# Minibinder variants against a Flavobacteriaceae four helix bundle protein

The starting design was a helical minibinder of 90 residues that had no well-defined position on its target, a four helix bundle protein from Flavobacteriaceae. Every structure described here, and every gain, loss or tie, was estimated by computation rather than measured.

Target sequence: MQPVEFSTLPVYKKALEIFRVSRAIACSISDNRNILEMETSEEVNHRFAGELVTDALALVPELAVVQNTSSHSLRLKRARKIQKAARGILLKCRKLEFNGVKEKEFLSLLKSEIQQFNRIFEEWIYNLPMDKKVN

Starting binder sequence: SIIDALEEAADSTPNPRLSRTLKRLYAVYSFYVLAVALYERLEAAAAETDDDDEEEALKDDASVVFNIIKDLWDEVEEVAEEAREIIRAM

Folding the sequences together gives this model.
């Protein structure tokens, strides 16, 4: 049974914030274009922006899998997937910065949020096997 | 589709406030569609597996995405209401 406390977890809240900031970046870069049009745009930065949102959205449900998995093998697999996804988002931020987009402050914020997520995620994973307080 | 109709309406209106609002609605609605597509893929994967633990995990994933869908739909409705207010004032 999934407890109500998942929605209050710092790691979950941070992942939602990453998704929210990613959407703001994509809307700014693409001038509010449809996400499906971003995916097929001739403009490479629109394609990167769309991928940013898609990757950020996918990050959120993977956290529930980790918390509720009874299989140790599946839990480890999901944790590696989450770490890879967070790194992928960071790499896309760097590609957008290298391409010189105007949204530098937004991208800096998103990178900071991903770094905070990584710290919170590692602490959370370390404490999951034991009944400890989680911020 | 709703996406096609929103694009056409935003491009064809001479009112700049309405055009901006319809473009915003177009973008937000596309995020909603993306989240729905993810939800459907997770539900389909849950139905396909014969591993009970994997099924439960995928259902939990889908439940989390469903909350995101609800939040996005609330935003769609908010922006749609803004567009209706602008149209009423014209």
């Amino acid at each position: 049974m999934q407890p109500v406390e998942f929605s209050t977890l710092p790691v979950y809240k941070k992942a939602l914030e990453i998704f929210r900031v990613s959407r703001a970046i994509a809307c700014s870069i693409s001038d509010n274009r449809n996400i499906l049009e971003m995916e097929t745009s001739e403009e490479v930065n629109h394609r990167f922006a769309g991928e940013l949102v898609t990757d950020a959205l996918a990050l959120v449900p993977e956290l529930a899998v980790v918390q509720n998995t009874s299989s140790h093998s599946l839990r480890l697999k999901r944790a590696r997937k989450i770490q890879k996804a967070a790194r992928g988002i960071l790499l896309k931020c760097r590609k957008l910065e290298f391409n010189g987009v105007k949204e530098k402050e937004f991208l800096s914020l998103l990178k900071s949020e991903i770094q905070q997520f990584n710290r919170i995620f590692e602490e959370w994973i370390y404490n999951l096997p034991m009944d400890k307080k989680v911020n | 589709s709703i996406i096609d109709a929103l694009e056409e309406a935003a491009d064809s209106t001479p009112n700049p406030r309405l055009s901006r609002t319809l473009k915003r609605l177009y973008a937000v609605y596309s995020f909603y569609v993306l989240a729905v597509a993810l939800y459907e893929r997770l539900e389909a994967a849950a139905a396909e597996t014969d591993d009970d633990d994997e099924e439960e995990a995928l259902k939990d994933d889908a439940s989390v995405v469903f909350n995101i869908i609800k939040d996005l739909w609330d935003e769609v409705e908010e922006v749609a209401e803004e567009a209706r207010e602008i149209i009423r004032a014209m």

Each design was made from the best one so far, called the working design, and compared with it. All mutations were in the binder.

## Positions across the three binder helices

The first design combined L38A in helix 2 with L58V in helix 3. With the starting pose unresolved, neither leucine had an identifiable target partner. Introduced into the binder, the pair gave a lower predicted affinity. The pose stayed uncertain, so contacts could not explain the loss, and neither mutation could be singled out.

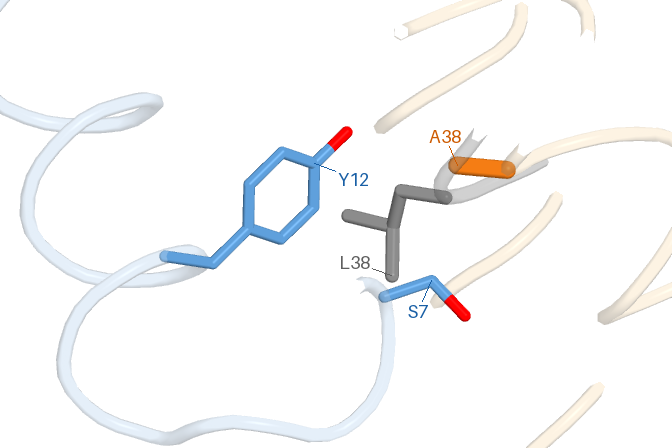
L38A near target S7 and Y12, with the old binder laid onto the new pose, the old side chain in gray, the new one in orange and target residues in blue. Here and below, any dashes link polar atoms that lie close in one sampled model; the description keeps to bonds found in a majority of the models.

L34G removed a helix 2 side chain that also had no assignable contacts. Predicted affinity decreased relative to the working design, and the binder again found no clear placement. Glycine offers little hydrophobic surface and tends to destabilize helices, either of which may have mattered.

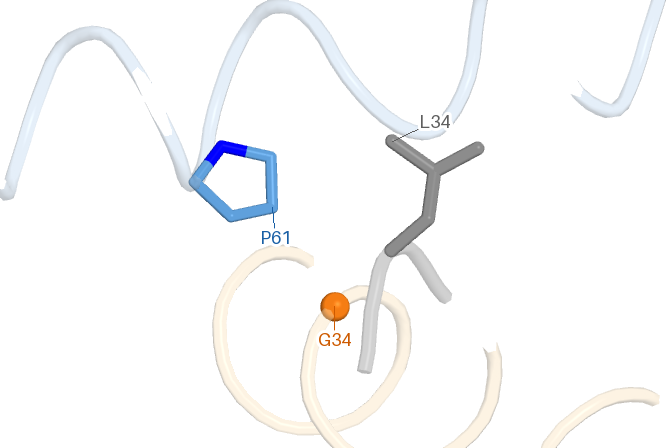
L34G near target P61, with the old binder laid onto the new pose.

I3L exchanged an isoleucine early in helix 1, with no known partner, for its isomer. The computed binding call was a loss. Neither version docked reliably, which left the effect of moving the side chain's branch point unexplained.

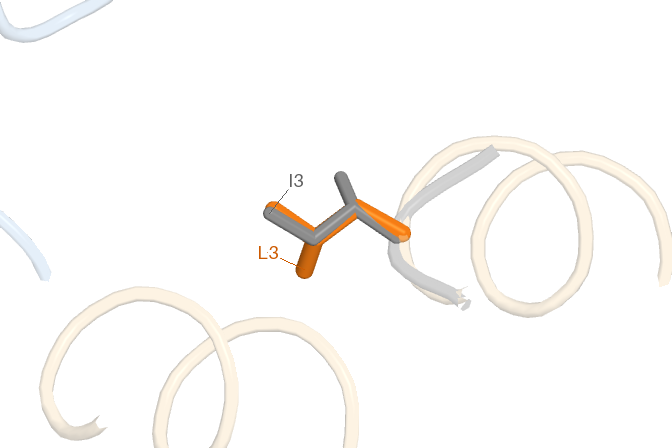
I3L with the old binder superposed on the new pose and no target residue close enough to draw.

E7N and E56F replaced glutamates in helices 1 and 3 with a neutral amide and an aromatic ring. Neither glutamate could be placed against the target. In terms of predicted binding, this was a step backward from the working design. The pose remained unresolved and offered no reason why.

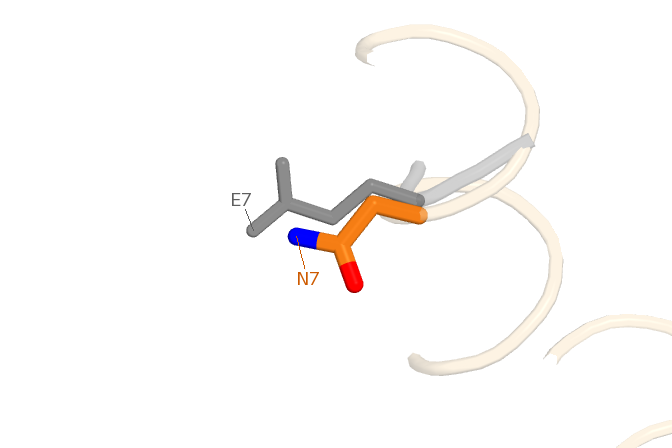
E7N with the old binder laid onto the new pose and no target residue in drawing range.

D61L and E75Y put bulky, uncharged side chains in place of two helix 3 acids whose partners were still undefined. The modelled interaction lost strength against the working design. No dependable pose emerged to show which mutation was responsible, and the starting sequence was kept.

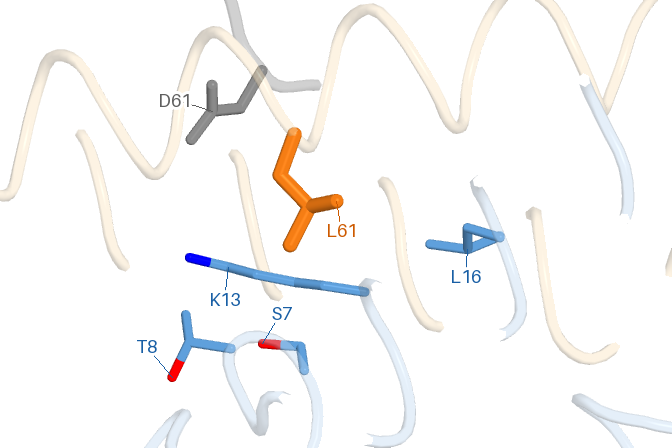
D61L near target S7, T8, K13 and L16, with the old binder laid onto the new pose.

V33E turned a helix 2 valine, likewise without assignable contacts, into a negatively charged residue. Owing to this mutation, the predicted complex strengthened greatly, and the variant became the working design. The binder now adopted a defined pose, yet E33 made no consistent contact with the target, so direct contacts did not explain the gain. Glutamate suits a helix better than valine does, and a charge here may also have discouraged competing orientations.

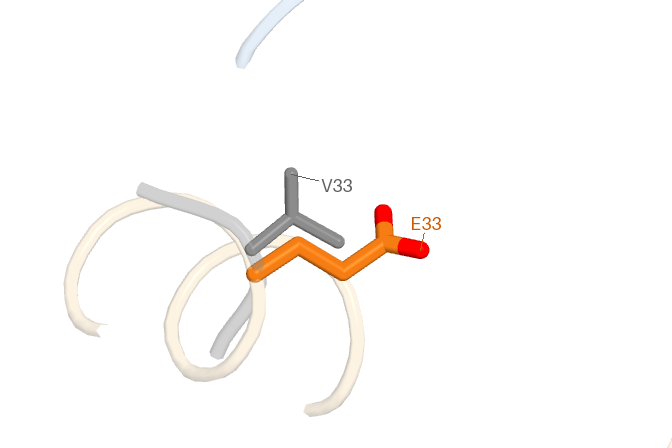
V33E, with no target residue close enough to draw.

## The binder face opposite target P61 and R23

The next design paired D61I with E75Q. Binder D61 had rested against target P61 and formed a salt bridge with target R78, while lying near the like charge of target E62. Binder E75 had formed a salt bridge with target R23. Together the mutations left predicted affinity severely compromised, and the pose became uncertain. Lost charge pairing or crowding by isoleucine could have been responsible.

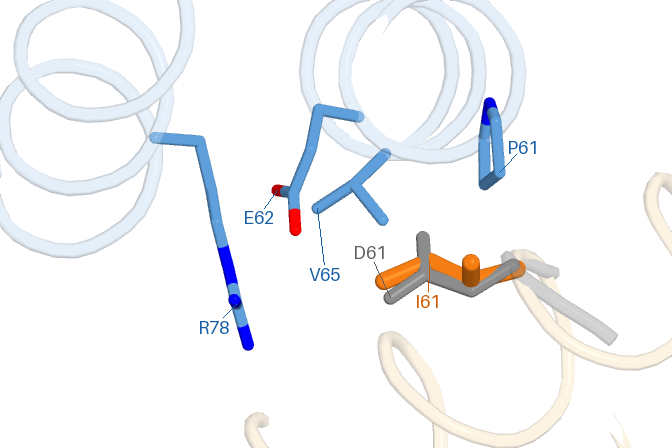
D61I beside target P61, E62, V65 and R78.

D61I was then combined with E75D, which kept the charge that had paired with target R23 but on a shorter side chain. Predicted affinity fell far below that of the working design. Binder I61 lay against target P61, A64 and V65, while D75 had no lasting partner. Elsewhere, binder I3, E33 and L34 gained contact with target L36, binder K23 lost target D31 and N32, and binder F31 lost target M38. Aspartate may have been too short to reach the arginine, or isoleucine may have shifted the binder, but the design did not separate these effects.

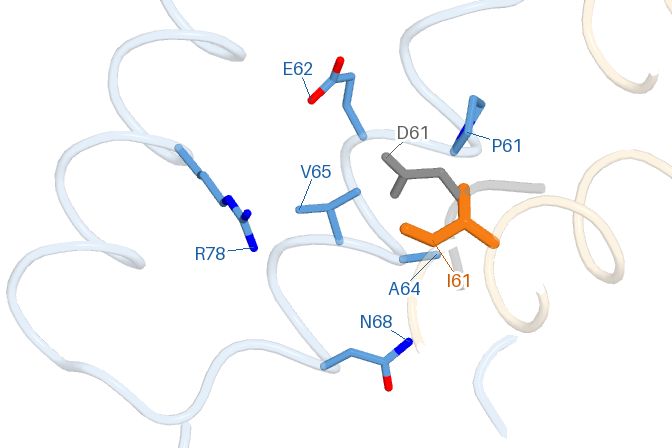
D61I among target P61, E62, A64, V65, N68 and R78.

V64R replaced a helix 3 valine that had nestled against target F6, V60 and P61. The computed binding call was a large loss, and the binder could no longer be placed reliably. This nonpolar patch probably had neither room for arginine nor a way to compensate for burying its charge.

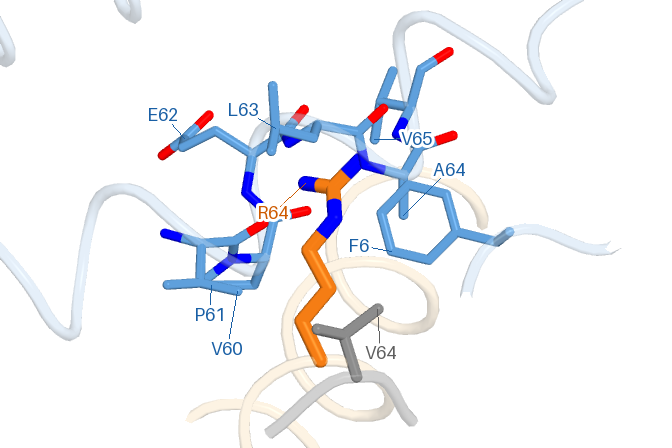
V64R laid onto the earlier design's pose, near target F6, V60, P61, A64 and V65.

L34F and L72Y made two leucines aromatic. Binder L34 had touched target L57, and binder L72 had touched target F19 and R23. For predicted binding, this was a long step backward, and the variant had no settled pose. One or both rings may have been too large for space that accommodated leucine.

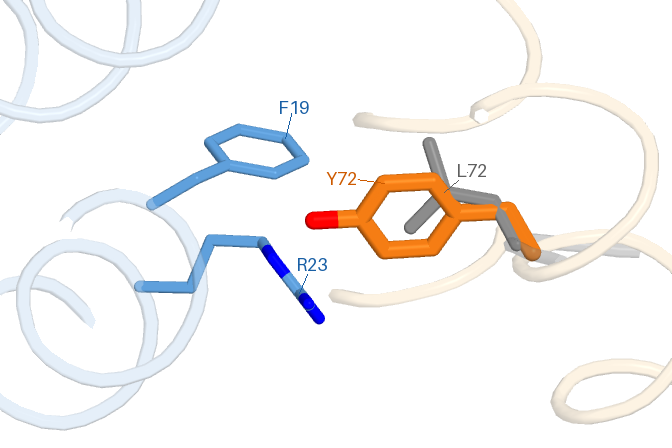
L72Y laid onto the earlier design's pose, beside target F19 and R23.

D61A, made alone, shortened the aspartate that sat by target P61, E62 and R78 to a methyl group. The modelled interaction gained strength, and D61A joined V33E in the working design. Alanine kept the contact with target P61 and gave up both the salt bridge and the like-charge approach. Relief from that repulsion, or from partly burying a carboxylate, plausibly outweighed the lost bridge.

Contacts also moved farther away. Binder D11 formed a salt bridge with target R33, and binder Y26 met target N32. Binder K23 lost its hydrogen bond to the backbone of target D31 and approached the like charge of target R33, while binder S30 let go of target N34 and I35.

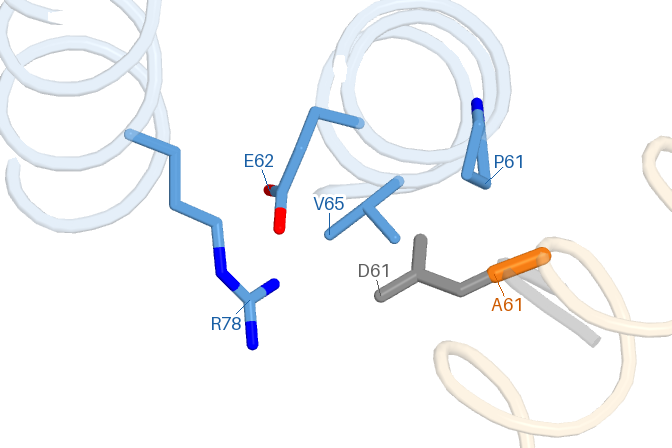
D61A beside target P61, E62, V65 and R78.

## Helices 2 and 3 around target L57 to N68

D60T changed a helix 3 aspartate that had been hydrogen-bonded to target N68. With this mutation the predicted complex stayed about as strong as before, and the working design was retained. T60 leaned on target A64 instead, while binder K23 lost its salt bridge to target D31 and binder A27 lost contact with target N32. The hydrogen bond appeared dispensable, or the new packing made up for it.

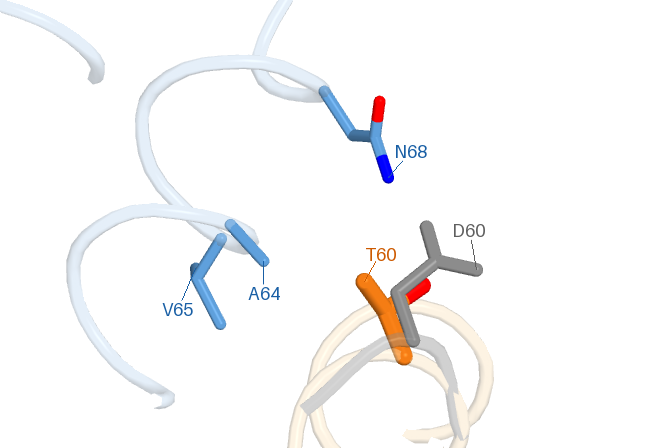
D60T near target A64, V65 and N68.

A61L enlarged the binder alanine that lay against target P61. On its own, it gave a sharply reduced predicted affinity, and the pose lost definition. Hydrophobicity was therefore not enough at this position. The likeliest reading was a tight gap that favored a small side chain, consistent with the earlier designs carrying leucine or isoleucine here.

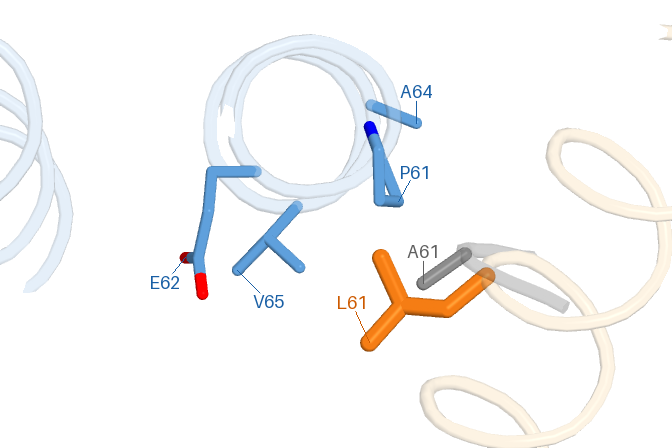
A61L beside target P61, E62, A64 and V65.

L38A returned without L58V, trimming a leucine that now contacted target L57 and P61. Predicted affinity roughly matched the working design, and the mutation was not carried forward. A38 only grazed target L57. Binder K23 gained packing and a backbone hydrogen bond with target D31, and binder S30 regained target N34. Meanwhile, binder D11 and K23 parted from target R33, and binder Y26 from target N32. Either the leucine contributed little in this background or these shifts offset its removal.

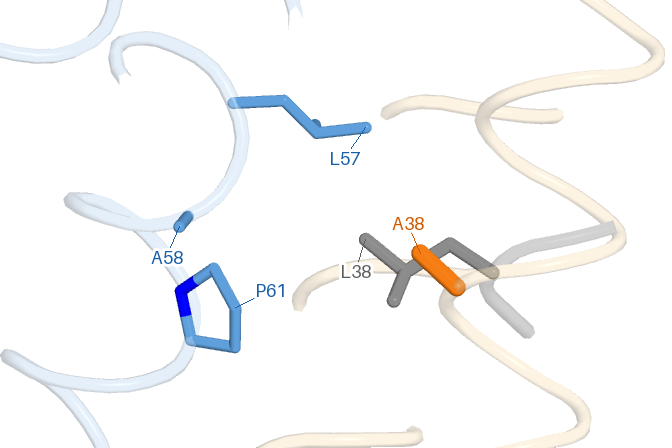
L38A near target L57, A58 and P61.

Y39F removed the hydroxyl from a helix 2 tyrosine that had no persistent target contact. The computed binding call was essentially no change, so the tyrosine stayed. Phenylalanine did not engage the target either, suggesting that this position lay outside the binding surface.

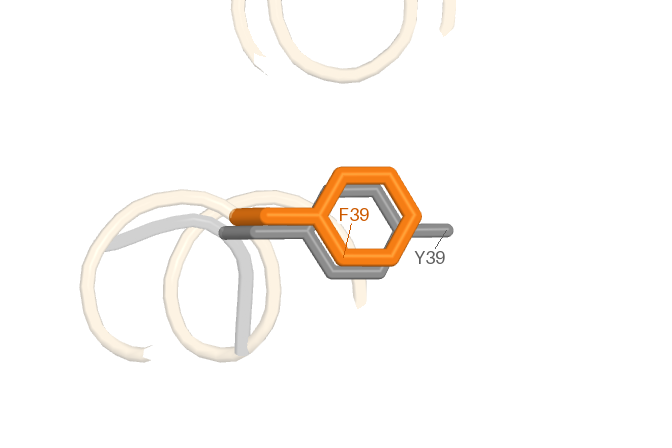
Y39F, with no target residue near enough to be shown.

## Contacts with target P61, R23, L36 and N68

A61V and E75Y altered both the alanine against target P61 and the glutamate paired with target R23. In terms of predicted binding, the design was a major setback, and it yielded no trustworthy pose. Branched valine may have crowded the proline, and tyrosine could not preserve the salt bridge, but their separate costs remained unknown.

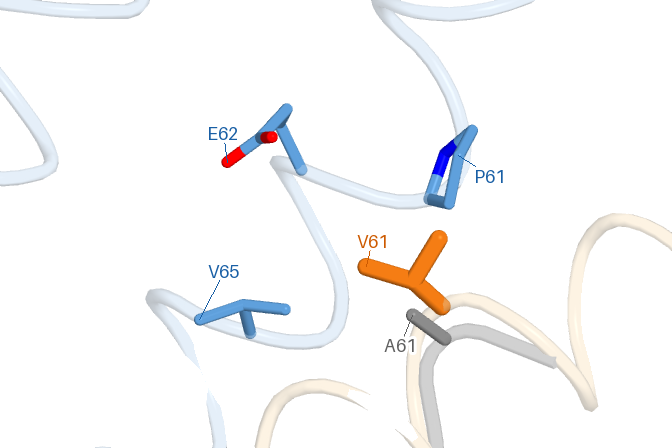
A61V laid onto the earlier design's pose, near target P61, E62 and V65.

I3L was combined with D60A. Binder I3 had only brushed target L36, and binder D60 had held its hydrogen bond to target N68. The modelled interaction gained strength over the working design, and both mutations were kept. L3 now sat against target L36, A60 rested on target N68, and binder V64 gained contact with target Y12. Better hydrophobic packing and the exchange of an acid for a helix-favoring alanine could both have helped. Neither could take sole credit, since I3L alone had been unfavorable in the starting design and removing the same acid through D60T had been neutral.

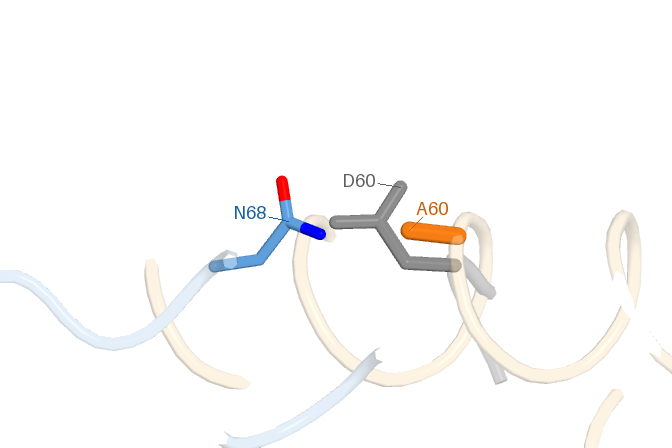
D60A beside target N68.

## The whole interface

The best design overall carried I3L, V33E, D60A and A61 from the D61A mutation. It was predicted to bind far better than the start, with a confidently modelled interface.

Final binder sequence: SILDALEEAADSTPNPRLSRTLKRLYAVYSFYELAVALYERLEAAAAETDDDDEEEALKAAASVVFNIIKDLWDEVEEVAEEAREIIRAM

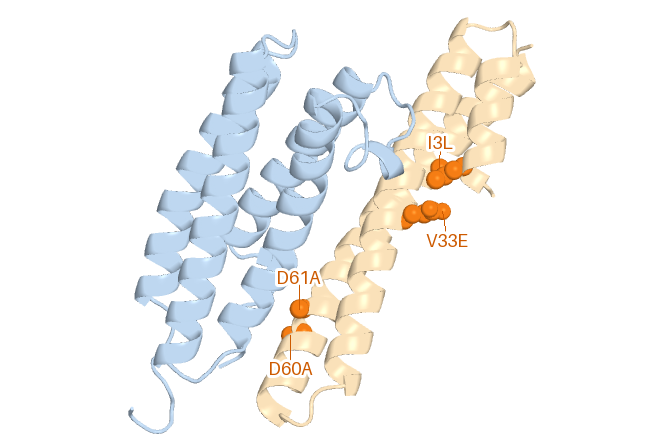
The whole final complex, with the target in pale blue, the binder in pale orange and the side chains that differ from the start as orange spheres.

The predictions favored a closely fitting, nonpolar face on binder helix 3. Alanines at 57, 60 and 61 lay along target P61, V65 and N68, with the clearest preference for a small side chain at binder position 61. Medium aliphatic residues continued this face: binder V64 met target F6, Y12 and A64, binder V65 met target P61, binder I68 met target L16, L57 and V60, and binder L72 met target F19.

On helix 2, binder Y26, A27, S30, F31 and L34 covered target N32 to L36 and nearby helical residues, joined at target L36 by L3 from helix 1. Glutamate was strongly preferred to valine at binder position 33, although its eventual contact with target L36 did not explain why. Salt bridges flanked the packing, linking binder E7 and D11 to target R33, binder K23 to target D31, and binder E75 to target R23. Binder positions 38 and 39 tolerated alanine and phenylalanine, respectively, once the pose was established.

The predictions argued against bulk at binder position 61, arginine at 64, glycine at 34, and aromatic rings at 34 and 72 together. Every design that replaced E75 also fared worse, though always alongside a mutation at 61. On balance, they favored keeping that glutamate, with alanine opposite target P61 and moderately sized aliphatic side chains over the target's hydrophobic surface.